User: The target is addiction module toxin RelE, from Bacteria candidate phyla.

Target sequence: MADWKFIITSEAEADLDKLDEQIRQRILEKLKWFKENFDKIIPIPLGGEWKGFFKLRVGDWRIIYEIEILKKLITIHHIGRRDKIYKE

Starting minibinder: NILSKKEQIAIAEYMKSKTYDMMYALAQELEKQQEEEEQEEEETELGYEIKMLFYLYLFLQMLIQILQ

The predicted pose of the binder on its target:
Amino acid sequence: MADWKFIITSEAEADLDKLDEQIRQRILEKLKWFKENFDKIIPIPLGGEWKGFFKLRVGDWRIIYEIEILKKLITIHHIGRRDKIYKE
Amino acid sequence: NILSKKEQIAIAEYMKSKTYDMMYALAQELEKQQEEEEQEEEETELGYEIKMLFYLYLFLQMLIQILQ
Repeated sequence: MADWKFIITSEAEADLDKLDEQIRQRILEKLKWFKENFDKIIPIPLGGEWKGFFKLRVGDWRIIYEIEILKKLITIHHIGRRDKIYKE
Repeated sequence: NILSKKEQIAIAEYMKSKTYDMMYALAQELEKQQEEEEQEEEETELGYEIKMLFYLYLFLQMLIQILQ
């Protein structure tokens, strides 16, 4: 299995810092799982202004990420509630 | 006669965009069928189709970067 590199942007880090501790831990656990299981998931694309990006779900929360195959890089861009995250 | 590099890039970009749009349409259908939090590890026929399009999308992304 090729080694994928995972990066969290400064904006996503700020999103994480805003979360209650319990939610933050759930999201970090999901990201760990995602890193370990990326090859098994079905990537769910986004539309509109987020065309080219994908989402990961954690309860009522969403994680927006990007994939660059040549760099084998996955970048976490935003984390927020499902009803508000796509407006930013 | 072979296409210019610029023309090859334009075609690949078009195909990548169309592939993504197809993935998006199928993903919306998948969500409509389930209406609940998706089981990300469970594969359905629709999920398999999305995954195959995703591999094509990645291939086209790679091809465009190599052609530049």

All structures and binding effects here are computed predictions, with no experimental measurement behind them.

What does E31M+E41K+I50V+K51R in the binder do to the interaction?

Expert: Nothing notable; the predicted interaction holds, and the starting design remains the incumbent. Binder position 31 trades salt bridges with target K55 and R57 for nonpolar contact with I44, which may compensate. V50 still meets target I42, R51 hydrogen-bonds to the target backbone at K40 and I41 instead of D39 and I41, and position 41 stays unengaged.

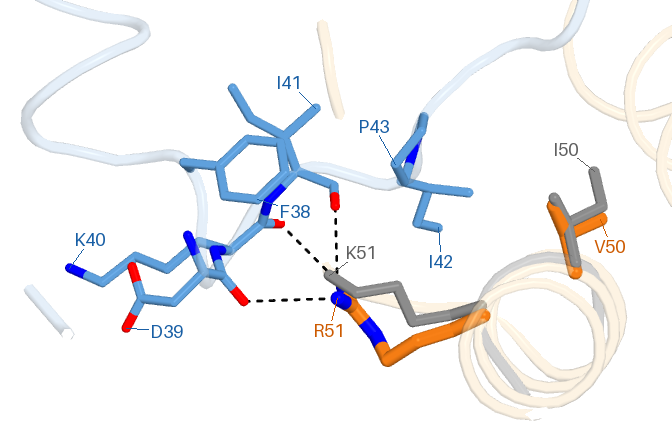
K51R and I50V beside target D39, K40, I41 and I42, with old side chains gray, new ones orange and target residues blue. The close-ups each come from a single predicted structure, whose polar contacts are dashed; the text goes by what most predictions agree on, which may be fewer bonds.

User: Does E31Y+I50P+F54H+Q61M reduce affinity?

Expert: Yes, predicted affinity falls sharply, and the mutant cannot be placed reliably on the target. Proline may disrupt the binder's second helix, while histidine puts polarity where binder F54 meets hydrophobic target F38, P43, F54 and I67. No single replacement can be blamed.

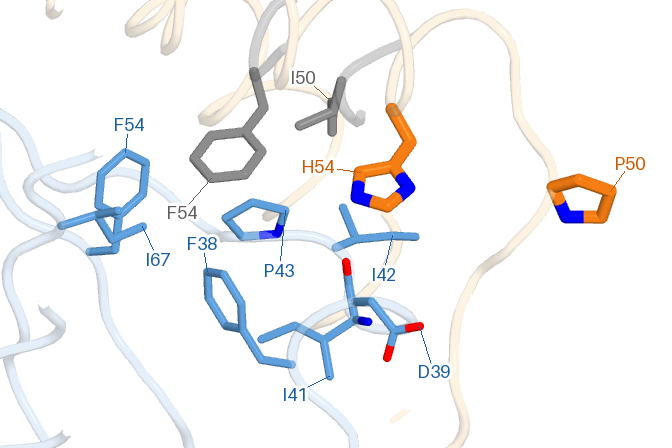
F54H and I50P laid onto the incumbent's pose, near target F38, I42, P43, F54 and I67.

User: Does K5R+E37K+E40Q+Q65K hurt or help binding?

Expert: Neither, by prediction. Binder K65 touches target L70 as glutamine does, and the other positions make no lasting contact before or after.

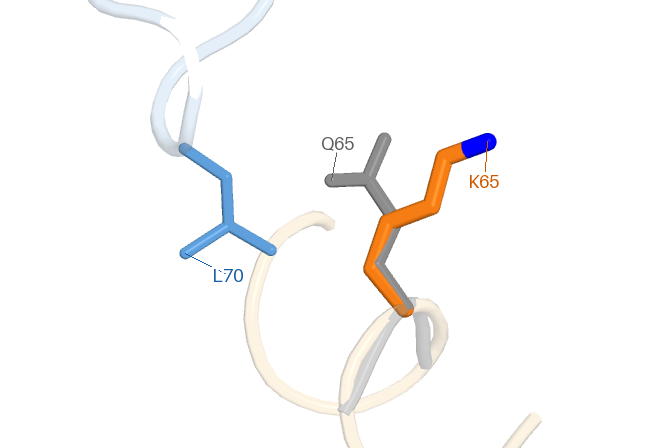
Q65K beside target L70.

User: Would Y57N hurt how the binder sticks?

Expert: Yes, it is predicted to hurt badly. Binder Y57 rests against target F54, a contact the small, polar asparagine loses. Binder Q61 also loses its hydrogen bond to the target's I67 backbone, suggesting that the ring helps seat the second helix.

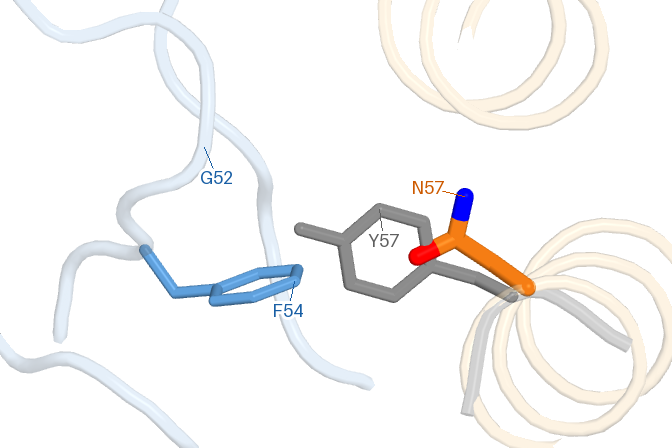
Y57N with target G52 and F54.

User: Is Y24F+E37L+E40R+E42N an improvement?

Expert: No, a predicted regression, which the contacts do not explain. Binder F24 keeps tyrosine's contacts with target P45, L46 and G47, while L37 and R40 stay unengaged. Binder N42 and M23 even gain contact with target I42 and P45, respectively.

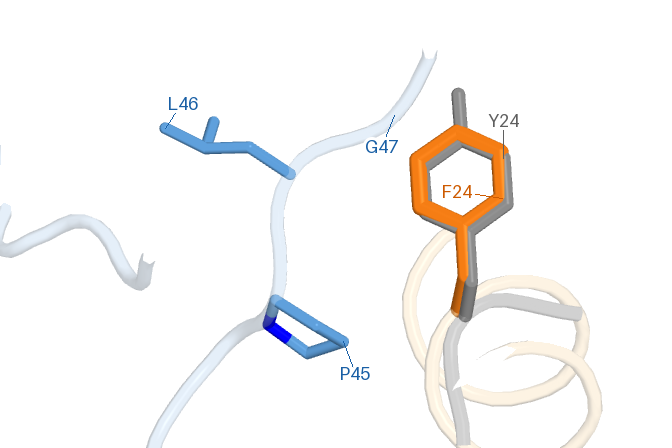
Y24F against target P45, L46 and G47.

User: What does E36D do to the interaction?

Expert: It tightens the modelled interaction, and this mutant becomes the incumbent. The replacement shortens a binder loop side chain while keeping its charge. Neither version consistently touches the target, so the cause is unclear.

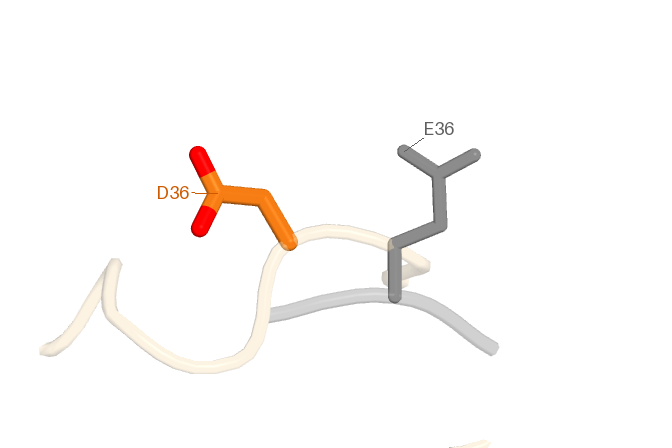
E36D, with no target residue near enough to draw.

User: Does S17N+D36E+I50M+K51R reduce affinity?

Expert: Yes, computed affinity drops. Binder position 17 loses its hydrogen bond to target K51. Binder position 51 loses its bonds to the target's D39 and I41 backbone, instead touching I42, as M50 does. Several nonpolar contacts elsewhere disappear and the favorable D36 is undone, so the damage may be shared.

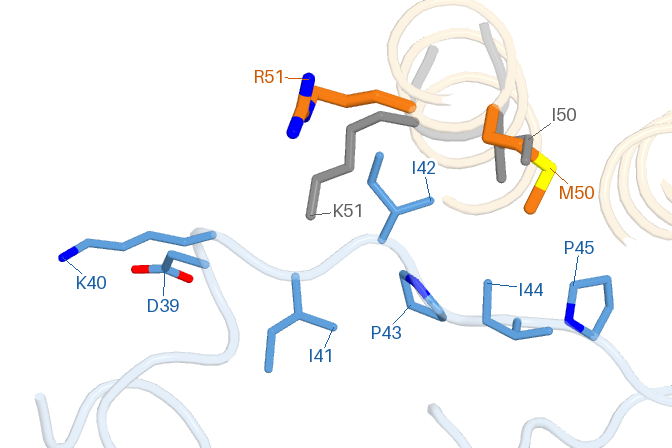
K51R and I50M near target D39, I41 and I42.

User: Does Q61F hurt or help?

Expert: It hurts predicted binding greatly. Binder Q61 hydrogen-bonds to the target backbone at I67 and I69; phenylalanine still touches I69 but cannot make those bonds. Binder M23 also loses target F54, and binder F54 loses target F38. The amide probably fixes the binder's position in a way that hydrophobic bulk cannot.

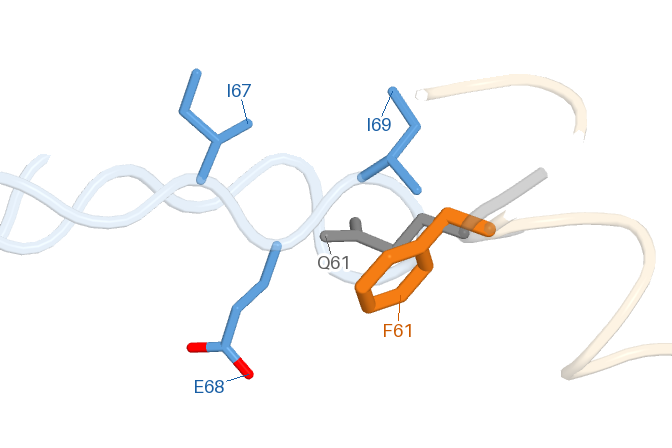
Q61F beside target I67, E68 and I69.

User: Would Y20T+E37L+E38D+K51A hurt binding?

Expert: Yes, a large loss is predicted. Binder Y20 nestles among target P45, L46, K51, G52 and F54, hydrogen-bonding to the backbone of L46, G52 and F53. Threonine retains only the K51 contact. Binder A51 also forfeits lysine's backbone bonds. These losses probably outweigh the gains in the loop, where D38 bonds to target K30 and G59, and E40 meets target W33.

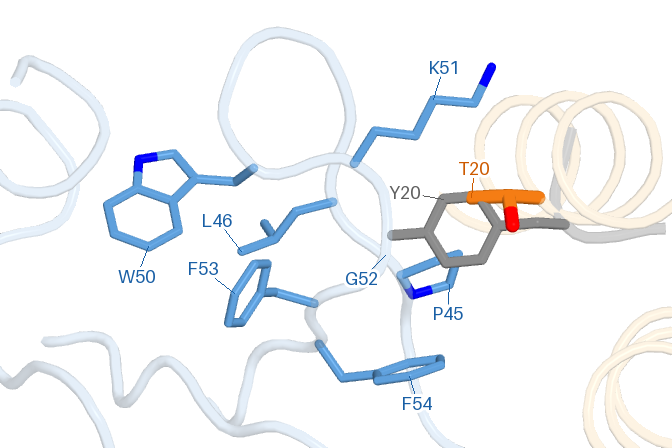
Y20T among target P45, L46, K51, G52, F53 and F54.

User: Does E40Q improve binding?

Expert: No, predicted binding is neither better nor worse. In the incumbent, binder E40 forms a salt bridge with target K30, shares a backbone hydrogen bond with I42 and touches L56. Glutamine exchanges these for contact with target I44, suggesting that this loop arrangement is dispensable.

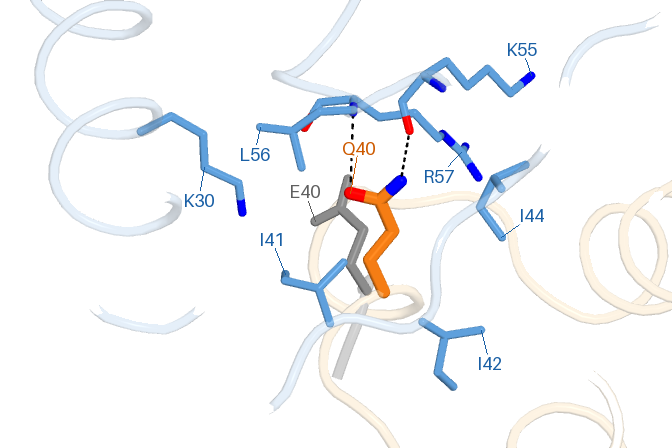
E40Q with target K30, I42, I44 and L56.

User: What does L30Y+E38D+I50V+Q65R do to the interaction?

Expert: It tightens the predicted interaction, and all four replacements join D36 in the new incumbent. Where binder L30 only grazes target I44, the larger tyrosine covers both I42 and I44. D38 hydrogen-bonds to the target's G59 backbone, and V50 keeps contact with target I42. R65 trades target L70 for a salt bridge with E68, though it approaches the similarly charged K71. Better hydrophobic coverage and new polar bonds may both contribute; none is isolated.

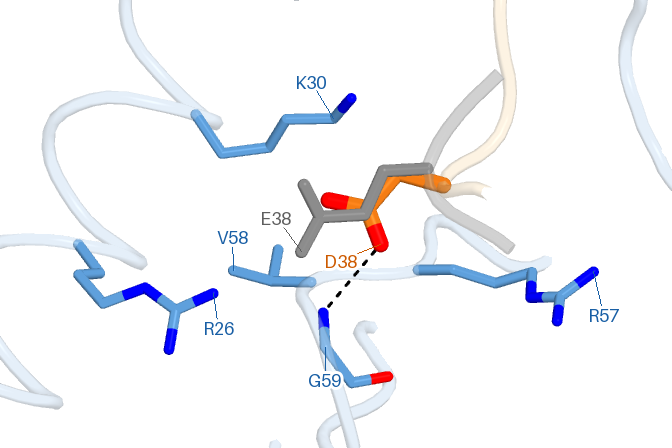
E38D near target K30, R57 and G59.

User: Does E40Q reduce affinity in this incumbent?

Expert: No, expected affinity stays about level, so E40 remains. Glutamate here only brushes target I42, whereas glutamine bonds to the target backbone at I42, K55 and R57 and touches I44 and L56. Binder R65 loses its salt bridge, however. Extra loop contacts need not bring a net gain.

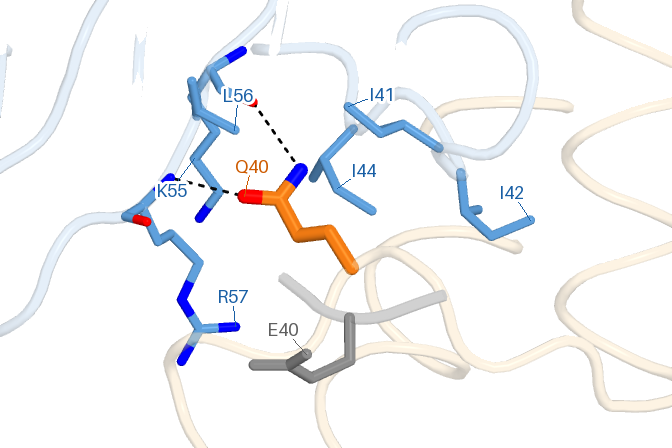
E40Q with target I42, I44, K55, L56 and R57.

User: Does E37K hurt or help?

Expert: Neither, according to the prediction. Binder E37 only skims target R57, and lysine finds no steady partner, which may explain why reversing the charge is tolerated.

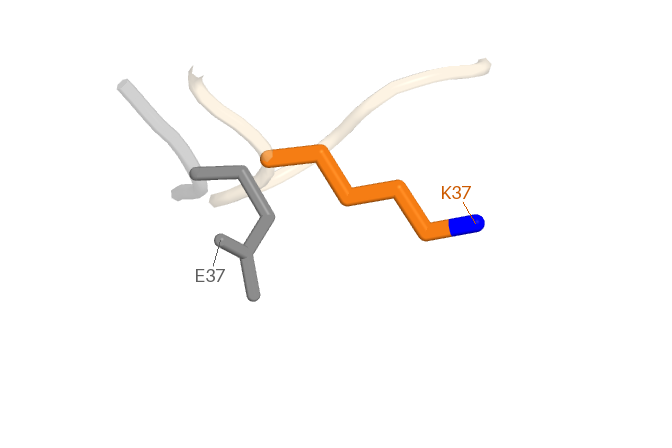
E37K, with no target residue within drawing distance.

User: Would L58A hurt how the binder sticks?

Expert: Yes, it is predicted to hurt. Binder L58 lies against target I67 and I69. Alanine reaches only I69, and binder Q61 loses its nonpolar contact with that residue. This hydrophobic patch seems to need more than a methyl group to cover it.

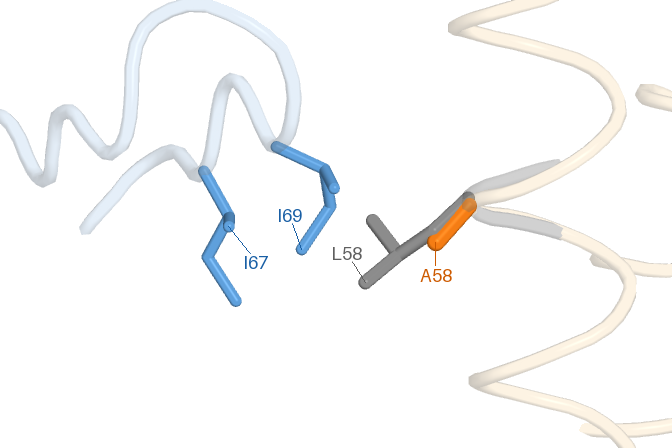
L58A against target I67 and I69.

User: Is Q39V an improvement?

Expert: No, modelled binding is essentially unchanged. Both side chains lean on target I44 from the binder's loop, so the glutamine amide appears unnecessary.

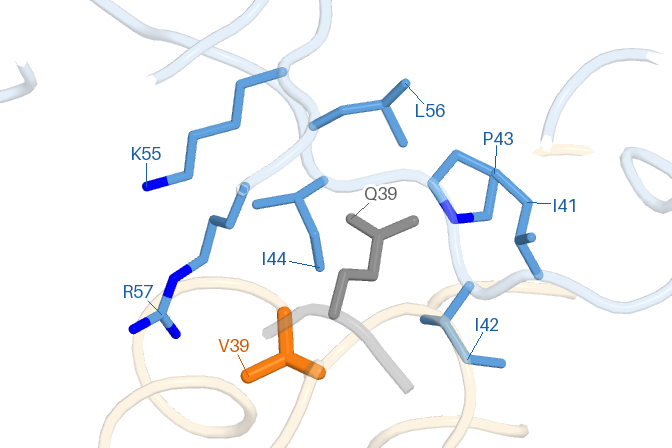
Q39V near target I42, I44 and R57.

User: What does Y20W+Y24R+E37L+K51Y do to the interaction?

Expert: It loosens the predicted interaction drastically, leaving no trustworthy bound structure. Tryptophan may not fit binder Y20's hydrogen-bonded niche, arginine removes the ring lying along target P45 to G47, and tyrosine replaces a backbone-binding lysine. Their separate effects are unknown.

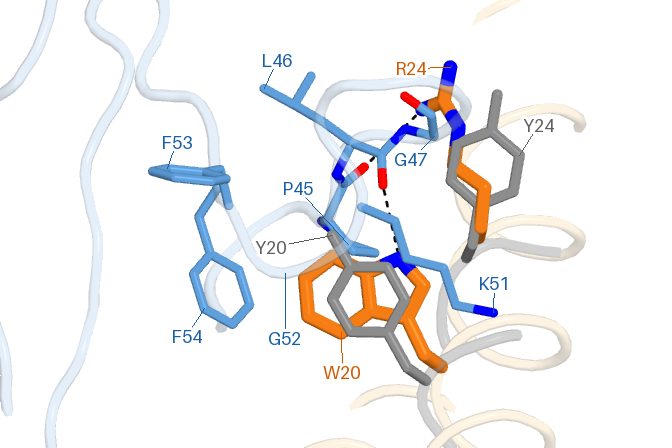
Y20W and Y24R with target P45, L46, G47, G52 and F54.

User: Does I66L reduce affinity?

Expert: No, predicted affinity holds, and I66 stays. Leucine reaches target L70, which binder I66 does not, but that contact near the helix end brings no evident benefit.

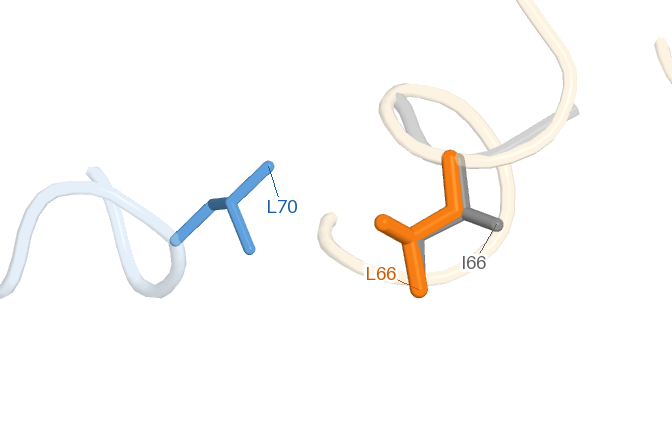
I66L beside target L70.

User: Does M23S+Y30F+E43R+L58M hurt or help?

Expert: It hurts severely in the prediction, and the binder's placement becomes uncertain. Serine removes much of the nonpolar side chain that binder M23 sets against target P45 and F54, a plausible cause. But Y30 and L58 also cover hydrophobic target residues, and E43R reverses a loop charge, so the blame cannot be assigned.

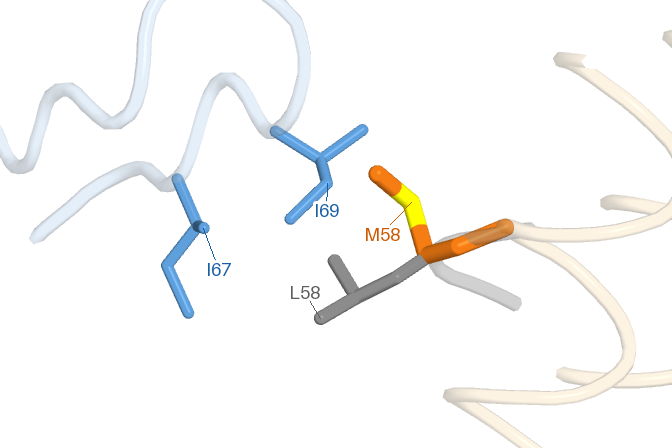
L58M laid onto the incumbent's pose, with target I67 and I69.

User: Which design comes out best, and what does this target want?

Expert: The best carries L30Y+E36D+E38D+I50V+Q65R. It has a confidently modelled interface and is predicted to bind better than the start.

Final sequence: NILSKKEQIAIAEYMKSKTYDMMYALAQEYEKQQEDEDQEEEETELGYEVKMLFYLYLFLQMLIRILQ

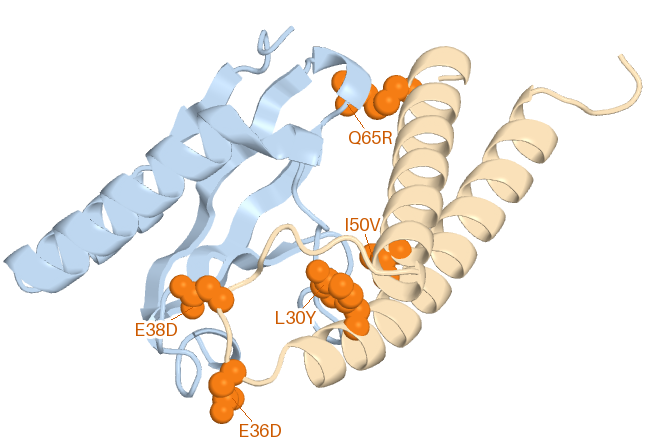
The final complex, with the target pale blue, the binder pale orange and side chains differing from the start as orange spheres.

The predictions favor two helices that cover hydrophobic target surface and hydrogen-bond to its backbone. Single replacements give the clearest evidence: binder Y57 supplies a ring against target F54, L58 supplies aliphatic bulk against target I67 and I69, and Q61 supplies an amide for their backbone.

Combined replacements suggest, less directly, keeping binder Y20 for its ring and hydrogen bonds, K51 for the target's D39 and I41 backbone, and M23, Y24 and F54 for nonpolar coverage. They also favor Y30 over target I42 and I44, D38 by target G59 and R65 by target E68, though only as a group with V50.

The binder's loop tolerates the single replacements at 37, 39 and 40, and aspartate is preferred at 36 for unclear reasons. The predictions argue against shrinking the hydrophobic anchors, removing the helices' bonds to the target backbone and, more tentatively, putting proline in the second helix.